User: The target is a DUF1311 domain-containing protein from a Betaproteobacteria bacterium.

Target sequence: MITTRCWTARLMRALWPLALLGSTAVSANPPRPFIAQTVEQRERFCIEEQRFSEPWIHWASANRALCASQSQSAAEITACLQTVRQQLDALHLEHRAIYLSQMRSLQPDHPVMQGILNRLHGHKQVASLALEADLKPAELAALSRENCLRQR

Starting minibinder: MTEEEYFEALEKVLGSTDPEAKAKRRFLYKMAAILEIIHMLKAYIENLENSGDYDEEDLESLKRALRKFERKYKELEEE

This is the structural model for those sequences.
């Protein structure tokens, strides 16, 4: 279960009112919230979204296993995983660039755009967890789905 | 079942470094991105229609975007 983001959200909220006082660029209307869905709609959505994280989960889990099988010491495993981490970061940047190129006609602050970027970040987060935690692909898929259900 | 085949193919090339695999990976990323955009647009449109609280011009703009991405997906699938 991924539960570590609550404290950073509280800090960001403490700073928000000061930004509003100092800006005339803020829209007169607040941005519409991202999708408000029923529980049933969200469950269907997240089942379909699981397909998009599975290649990342499988890739990361396979590379973690490969690092363990090829290494003779904890130091070698750590170095191997650091190399895989660098690959993941590069793959994510490439993936993000392609998403942005496909969404060029949408406004950067559009709720659909933000939803896509949140999902892309979630895919990277579950792959990162696969490299850092001793979790099976099914457990990682379950965490990815739980994260999807919480995010809207 | 081209969607499942695309995801399976993507998994196979994610870590590859040779130029041909990199090009295939970028194509598969594009297909996956378009599919996820379609999925998101459908969910957003469904929610707006069910709520009954929407600007008709905004809803039509989203439906036009959905048709654009669905067409793009079909064109790329034929490659």
């Amino acid at each position: 279960m991924i539960t570590t983001r609550c404290w950073t959200a509280r800090l960001m909220r403490a700073l928000w009112p000061l930004a509003l006082l100092g800006s005339t660029a803020v829209s007169a209307n607040p941005p519409r919230p991202f999708i408000a869905q029923t529980v049933e709609q969200r469950e269907r959505f997240c089942i379909e979204e699981q397909r998009f994280s599975e290649p990342w989960i499988h890739w990361a889990s396979a590379n973690r296993a490969l690092c363990a099988s090829q290494s003779q010491s904890a130091a070698e495993i750590t170095a191997c995983l650091q190399t895989v981490r660098q690959q993941l970061d590069a793959l994510h940047l490439e993936h993000r660039a392609i998403y942005l190129s496909q969404m060029r006609s949408l406004q950067p602050d559009h709720p659909v755009m933000q939803g896509i970027l949140n999902r892309l970040h979630g895919h990277k987060q579950v792959a990162s967890l696969a490299l850092e935690a001793d979790l099976k692909p099914a457990e990682l898929a379950a965490l990815s789905r739980e994260n999807c259900l919480r995010q809207r | 079942m081209t969607e499942e085949e695309y995801f399976e193919a993507l998994e196979k090339v994610l870590g590859s470094t040779d130029p041909e695999a990199k090009a295939k990976r970028r194509f598969l990323y594009k297909m996956a991105a378009i599919l996820e955009i379609i999925h998101m647009l459908k969910a957003y449109i469904e929610n707006l229609e069910n709520s009954g609280d929407y600007d008709e011009e905004d809803l039509e703009s989203l439906k036009r975007a959905l048709r654009k991405f669905e067409r793009k997906y079909k064109e790329l699938e034929e490659e």

Reply: Every structure and binding outcome here is predicted, not measured.

User: Does Y29->D/K30->W/E36->W/M40->W in the binder compromise binding relative to the starting design?

Reply: Yes, predicted binding falls sharply. Binder Y29 lies against target W56, E94, H95 and I98, whereas aspartate reaches only H95. Binder W36 loses glutamate's hydrogen bonds to target Y99 and H123, W30 adds target I98, and W40 trades target V112 for R119. The lost ring and hydrogen bonds may matter, but no single change can be blamed. The start remains the working design.

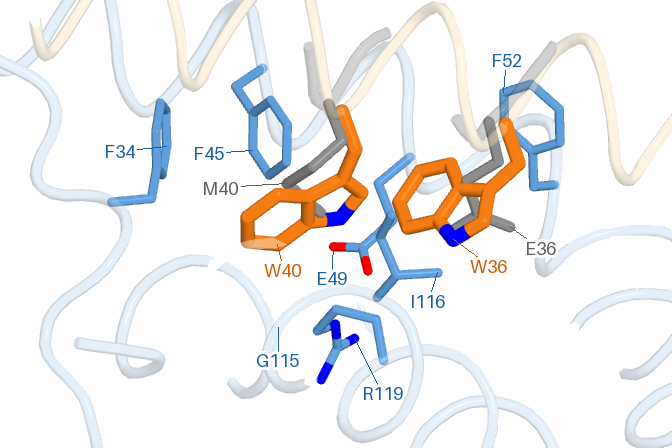
E36->W/M40->W near target F45, F52 and R119, with old side chains gray, new ones orange and target residues blue. Only one of the repeated predictions is pictured each time, with dashes for its possible hydrogen bonds; the text goes by what most predictions agree on, which may be fewer bonds.

User: Classify M40->Y alone as affinity-enhancing, affinity-reducing or neutral.

Reply: Strongly affinity-enhancing, by prediction. This helix 2 position keeps target F45, V112, G115 and I116 and exchanges F34 for R119. The ring probably fills this largely nonpolar patch better than methionine. Binder D58 and L62, on helix 3, also engage target H110. This becomes the working design.

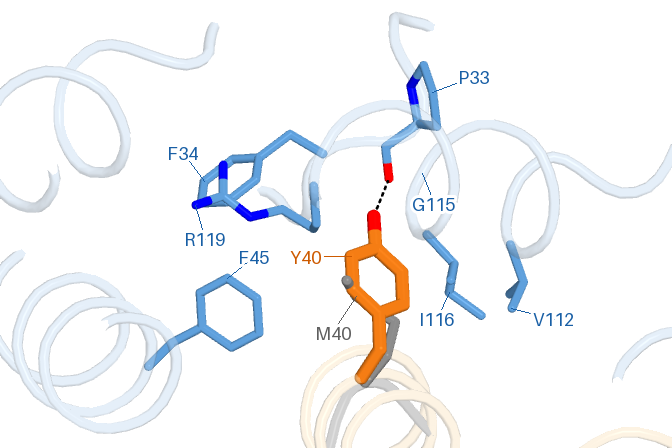
M40->Y among target F45, V112, G115, I116 and R119.

User: Is the interaction likely to be reinforced by H39->F?

Reply: No, it is predicted to be undermined. Binder H39, on helix 2, hydrogen-bonds to target E49 and the F45 backbone. Phenylalanine still rests against target F45, E48 and F52 but cannot make those bonds, which suggests that a polar ring suits this acidic edge. H39 stays.

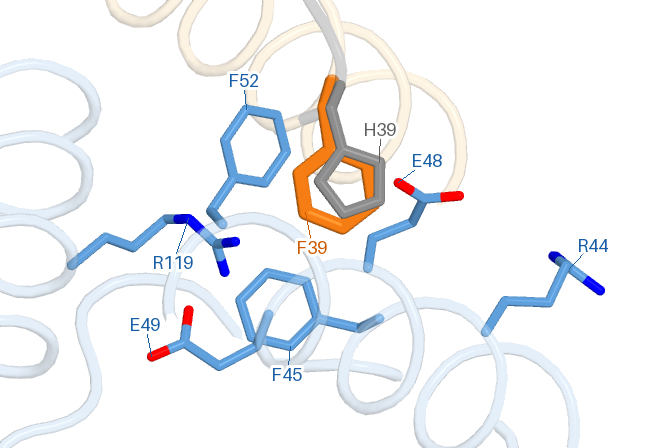
H39->F beside target F45, E48, E49 and F52.

User: How's binding affected by L35->Y?

Reply: Negatively, in the prediction, so L35 stays. Both side chains reach from helix 2 to target F52, so that contact doesn't explain it. Binder I37 and H39 each lose an interaction, perhaps as they adjust to the larger ring.

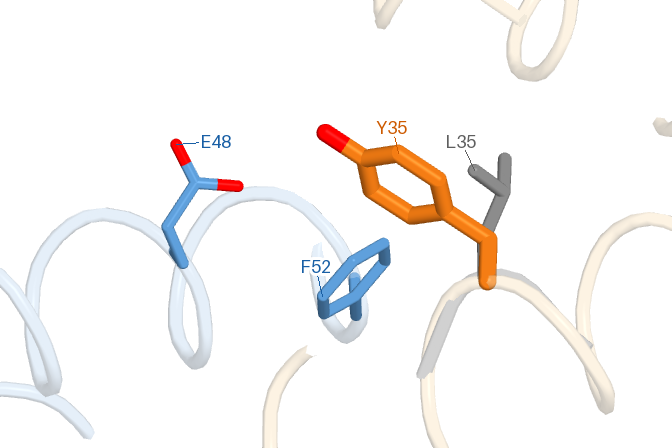
L35->Y beside target E48 and F52.

User: Does A32->S improve binding to the target?

Reply: No, it is predicted to be roughly neutral. Binder A32, on helix 2, only grazes target F52 and Y99. Serine adds a hydrogen bond to Y99, which may just repay the cost of taking its hydroxyl out of water. The change is not kept.

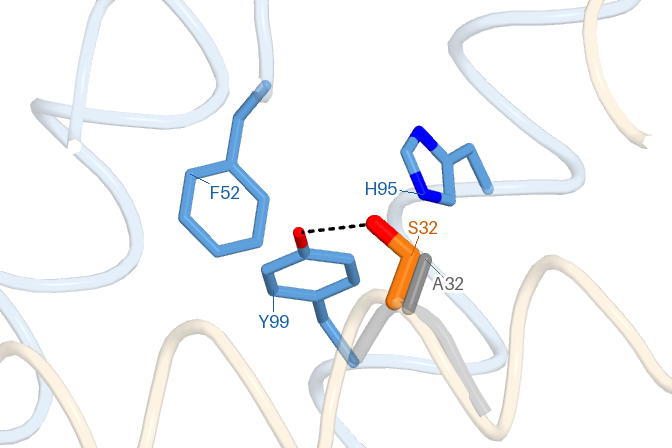
A32->S near target F52, H95 and Y99.

User: Does R26->Y/A33->W/A43->F/F69->D compromise binding relative to the working design?

Reply: Yes, modelled binding is weaker, and the variant is dropped. On helix 2, Y26 forfeits a salt bridge to target E94, while the bulkier W33 and F43 reach further across the target. On helix 3, D69 swaps packing against target Q102 and L106 for a hydrogen bond to S105. The binder shifts, and its E36 leaves target Y99. Crowding is plausible, though the changes cannot be separated.

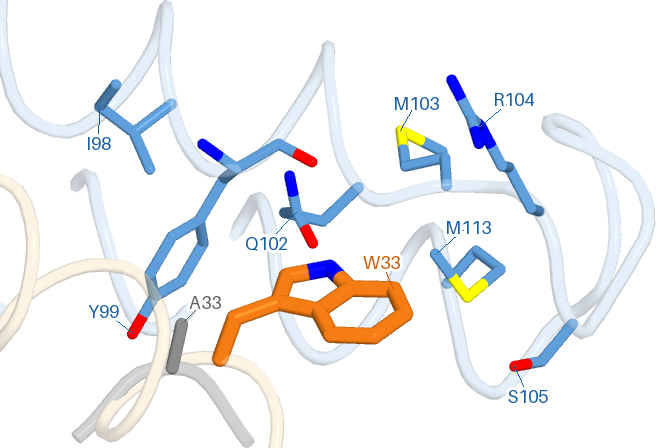
A33->W near target Y99, Q102, M103 and M113.

User: How would you classify I34->N: enhancing, reducing or neutral?

Reply: Neutral for predicted affinity. On helix 2, isoleucine leans against target Q102, while asparagine hydrogen-bonds to it, apparently an even exchange with this polar partner. The working design keeps I34.

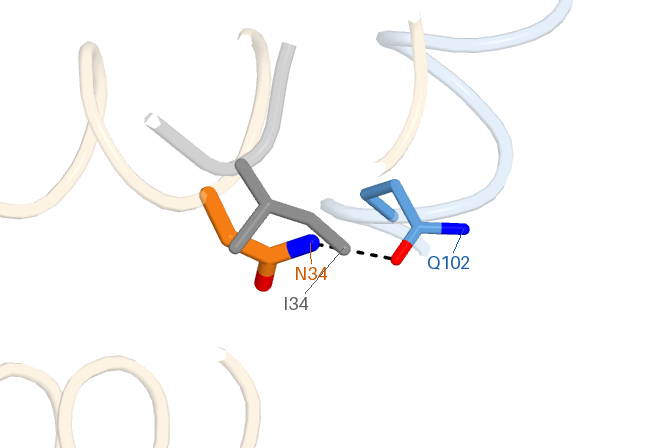
I34->N beside target Q102.

User: Is Y44->P likely to reinforce the interaction?

Reply: No, it is expected to undermine it badly. Binder Y44 covers target H110 and V112, whereas proline touches only target P33, and binder D58 loses its hydrogen bond to H110. Proline also lacks the backbone NH that a helix relies on, so it may distort helix 2. Y44 stays.

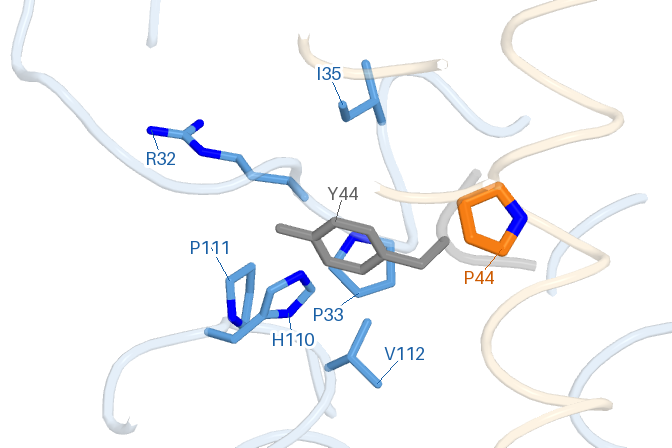
Y44->P near target P33, H110 and V112.

User: How's binding affected by R25->L?

Reply: Very negatively, as modelled. Binder R25, early in helix 2, lies along target L91 and forms a salt bridge with E94. Leucine has no charge and scarcely reaches L91, so both length and charge probably count here. R25 is retained.

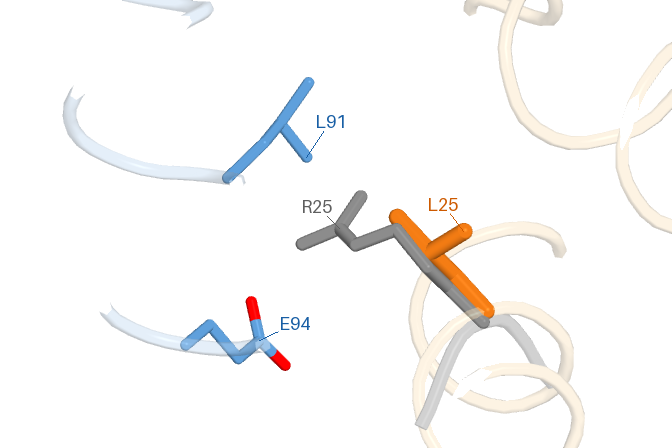
R25->L beside target L91 and E94.

User: Does Y29->H improve binding?

Reply: No, computed binding is about the same, and Y29 stays. Histidine gives up target E94 but keeps W56, H95 and I98. A smaller aromatic ring seems sufficient at this helix 2 position.

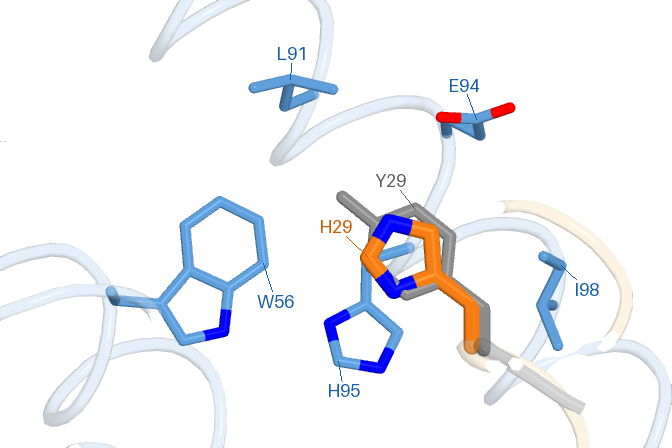
Y29->H among target W56, E94, H95 and I98.

User: Does N47->L compromise binding?

Reply: Yes, severely, according to the prediction. Late in helix 2, asparagine sits against I35 in a target loop, while leucine meets target Q37 instead. Binder H39 also loses its hydrogen bond to the target F45 backbone. A branched, nonpolar side chain may fit poorly against this loop. N47 stays.

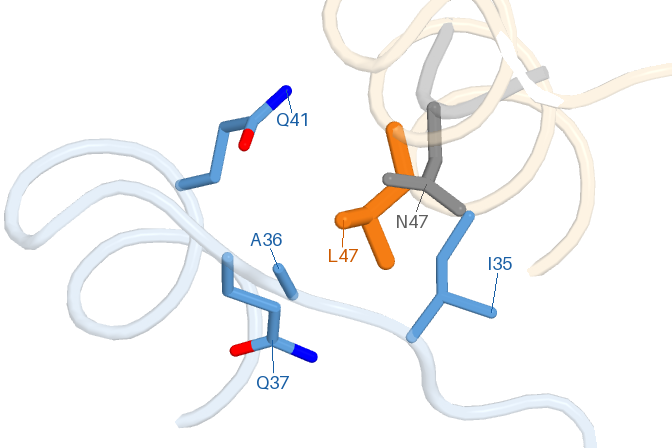
N47->L near target I35, A36 and Q37.

User: Classify the effect of Y40->K on affinity.

Reply: Strongly affinity-reducing, by prediction. Lysine keeps target V112 and I116 but loses F45 and G115, and brings a positive charge close to target R119. The binder shifts, and its L35 and E36 leave target F52. Repulsion and lost ring packing probably both contribute, and Y40 is retained.

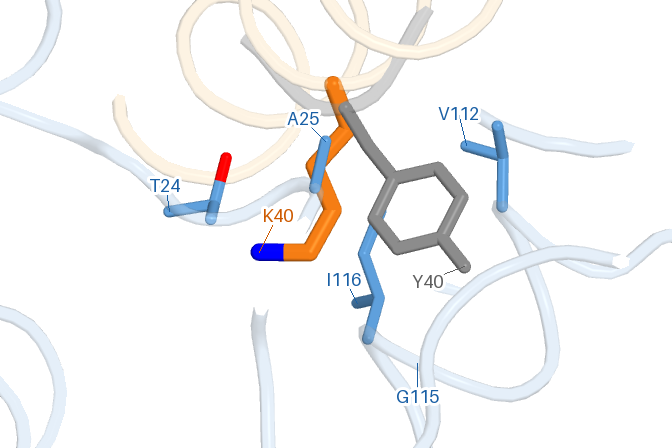
Y40->K near target V112, G115 and I116, with the old binder laid onto the new pose.

User: Is the interaction likely to be reinforced by E3->H/Y29->F/A32->G/E36->H?

Reply: Yes, it is predicted to be reinforced. Binder E36 sits close to the similarly negative target E49. Histidine hydrogen-bonds to E49 instead and keeps the bond to target Y99, though not to H123. Binder F29 preserves tyrosine's contacts, G32 remains marginal, and H3 on helix 1 replaces a salt bridge to target R51 with simple contact. Relief of repulsion is a plausible cause, but no variant isolates it. All four changes enter the working design.

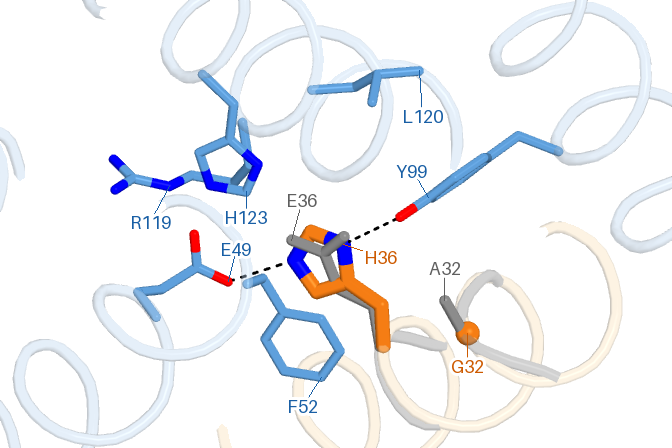
E36->H/A32->G near target E49, F52, Y99 and H123.

User: How's binding affected by H3->E/F29->L/H36->Q/D58->E?

Reply: Very negatively, in the prediction, so none is kept. Binder L29 no longer reaches target W56. Binder E3 and E58 make no stable contact, giving up target R51 and H110 respectively, while binder Q36 preserves the hydrogen bonds to target E49 and Y99. Losing the ring at binder position 29 again accompanies a large drop, but again alongside other changes.

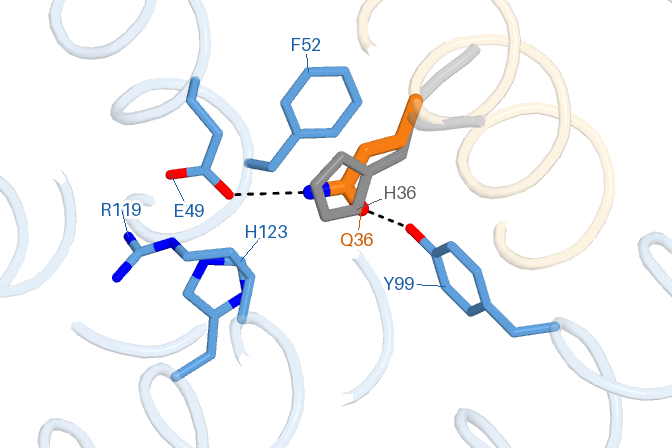
H36->Q near target E49, F52 and Y99.

User: Does N47->G improve binding to the target?

Reply: No, it is modelled as roughly neutral, and N47 stays. In the working design, asparagine now hydrogen-bonds to the backbone of target P33, A36 and Q37, while glycine merely brushes A36. Those bonds therefore seem dispensable, suggesting that leucine's earlier penalty comes from its own poor fit.

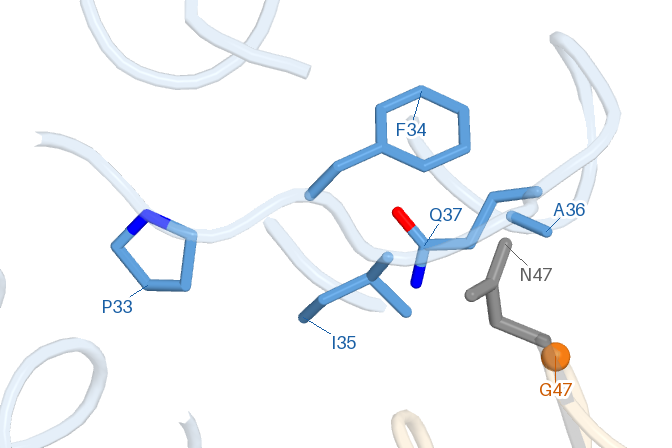
N47->G beside the target loop from P33 to Q37.

User: Does K72->Q compromise binding relative to the working design?

Reply: No, predicted binding matches it. Both side chains hydrogen-bond from helix 3 to target Q102, so the positive charge appears unnecessary. The working design keeps K72.

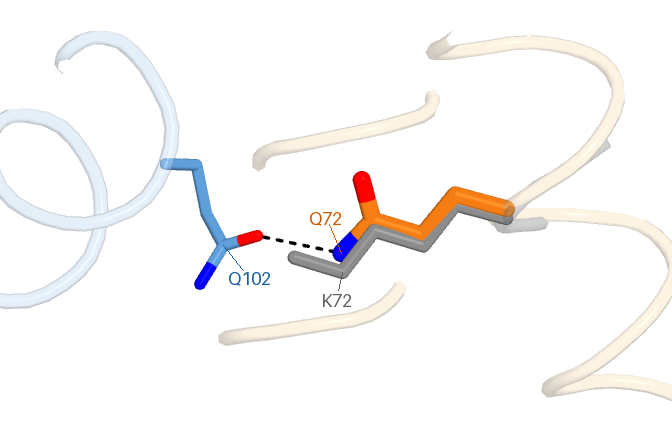
K72->Q beside target Q102.

User: Is E11->L affinity-enhancing, affinity-reducing or neutral?

Reply: Affinity-enhancing, as computed. On helix 1, glutamate hydrogen-bonds to target H58, whereas leucine settles against target P55 and W59, whose rings probably suit a nonpolar partner. Binder F7 moves from target R51 and F52 to E54 and H58, and binder H3 gains a hydrogen bond to E54. L11 joins the working design.

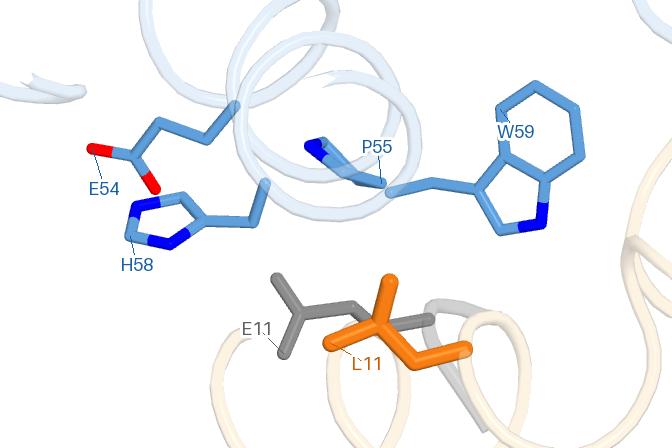
E11->L near target E54, P55, H58 and W59.

User: Which design comes out best overall?

Reply: The one carrying E3->H/E11->L/Y29->F/A32->G/E36->H/M40->Y. It is predicted to bind far better than the start, and its interface is modelled with confidence.

Final sequence: MTHEEYFEALLKVLGSTDPEAKAKRRFLFKMGAILHIIHYLKAYIENLENSGDYDEEDLESLKRALRKFERKYKELEEE

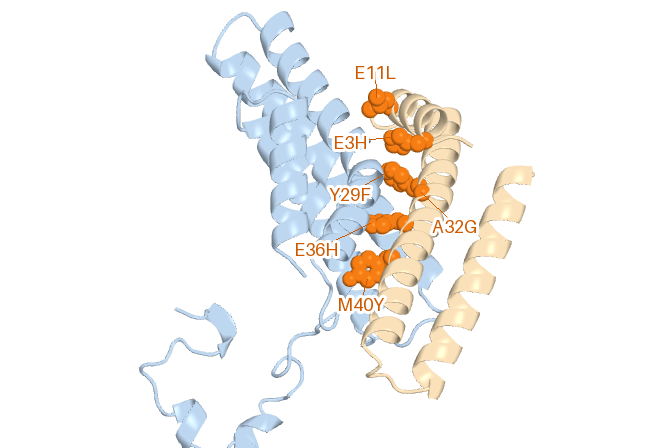
The final complex, with the target pale blue, the binder pale orange and side chains that differ from the start as orange spheres.

User: What does this target want from a binder?

Reply: The predictions favor an interface carried by binder helix 2. The clearest preference is tyrosine at 40, against target F45, V112, G115, I116 and R119. They also favor keeping binder R25 paired with target E94, Y44 over target H110 and V112, a polar ring at 39, and leucine at 35 against target F52. On helix 1, they favor leucine at 11, facing target P55 and W59.

Less certainly, since the evidence comes largely from combined changes, they favor an aromatic ring at binder 29 that reaches target W56, and an uncharged hydrogen-bonding residue at 36 between target E49 and Y99. Binder positions 32, 34 and 72 tolerate the polar replacements tried, without gain.

The predictions argue against lysine at binder 40, proline at 44, leucine at 25 or 47, phenylalanine at 39, tyrosine at 35, and possibly several bulky additions to helix 2 at once.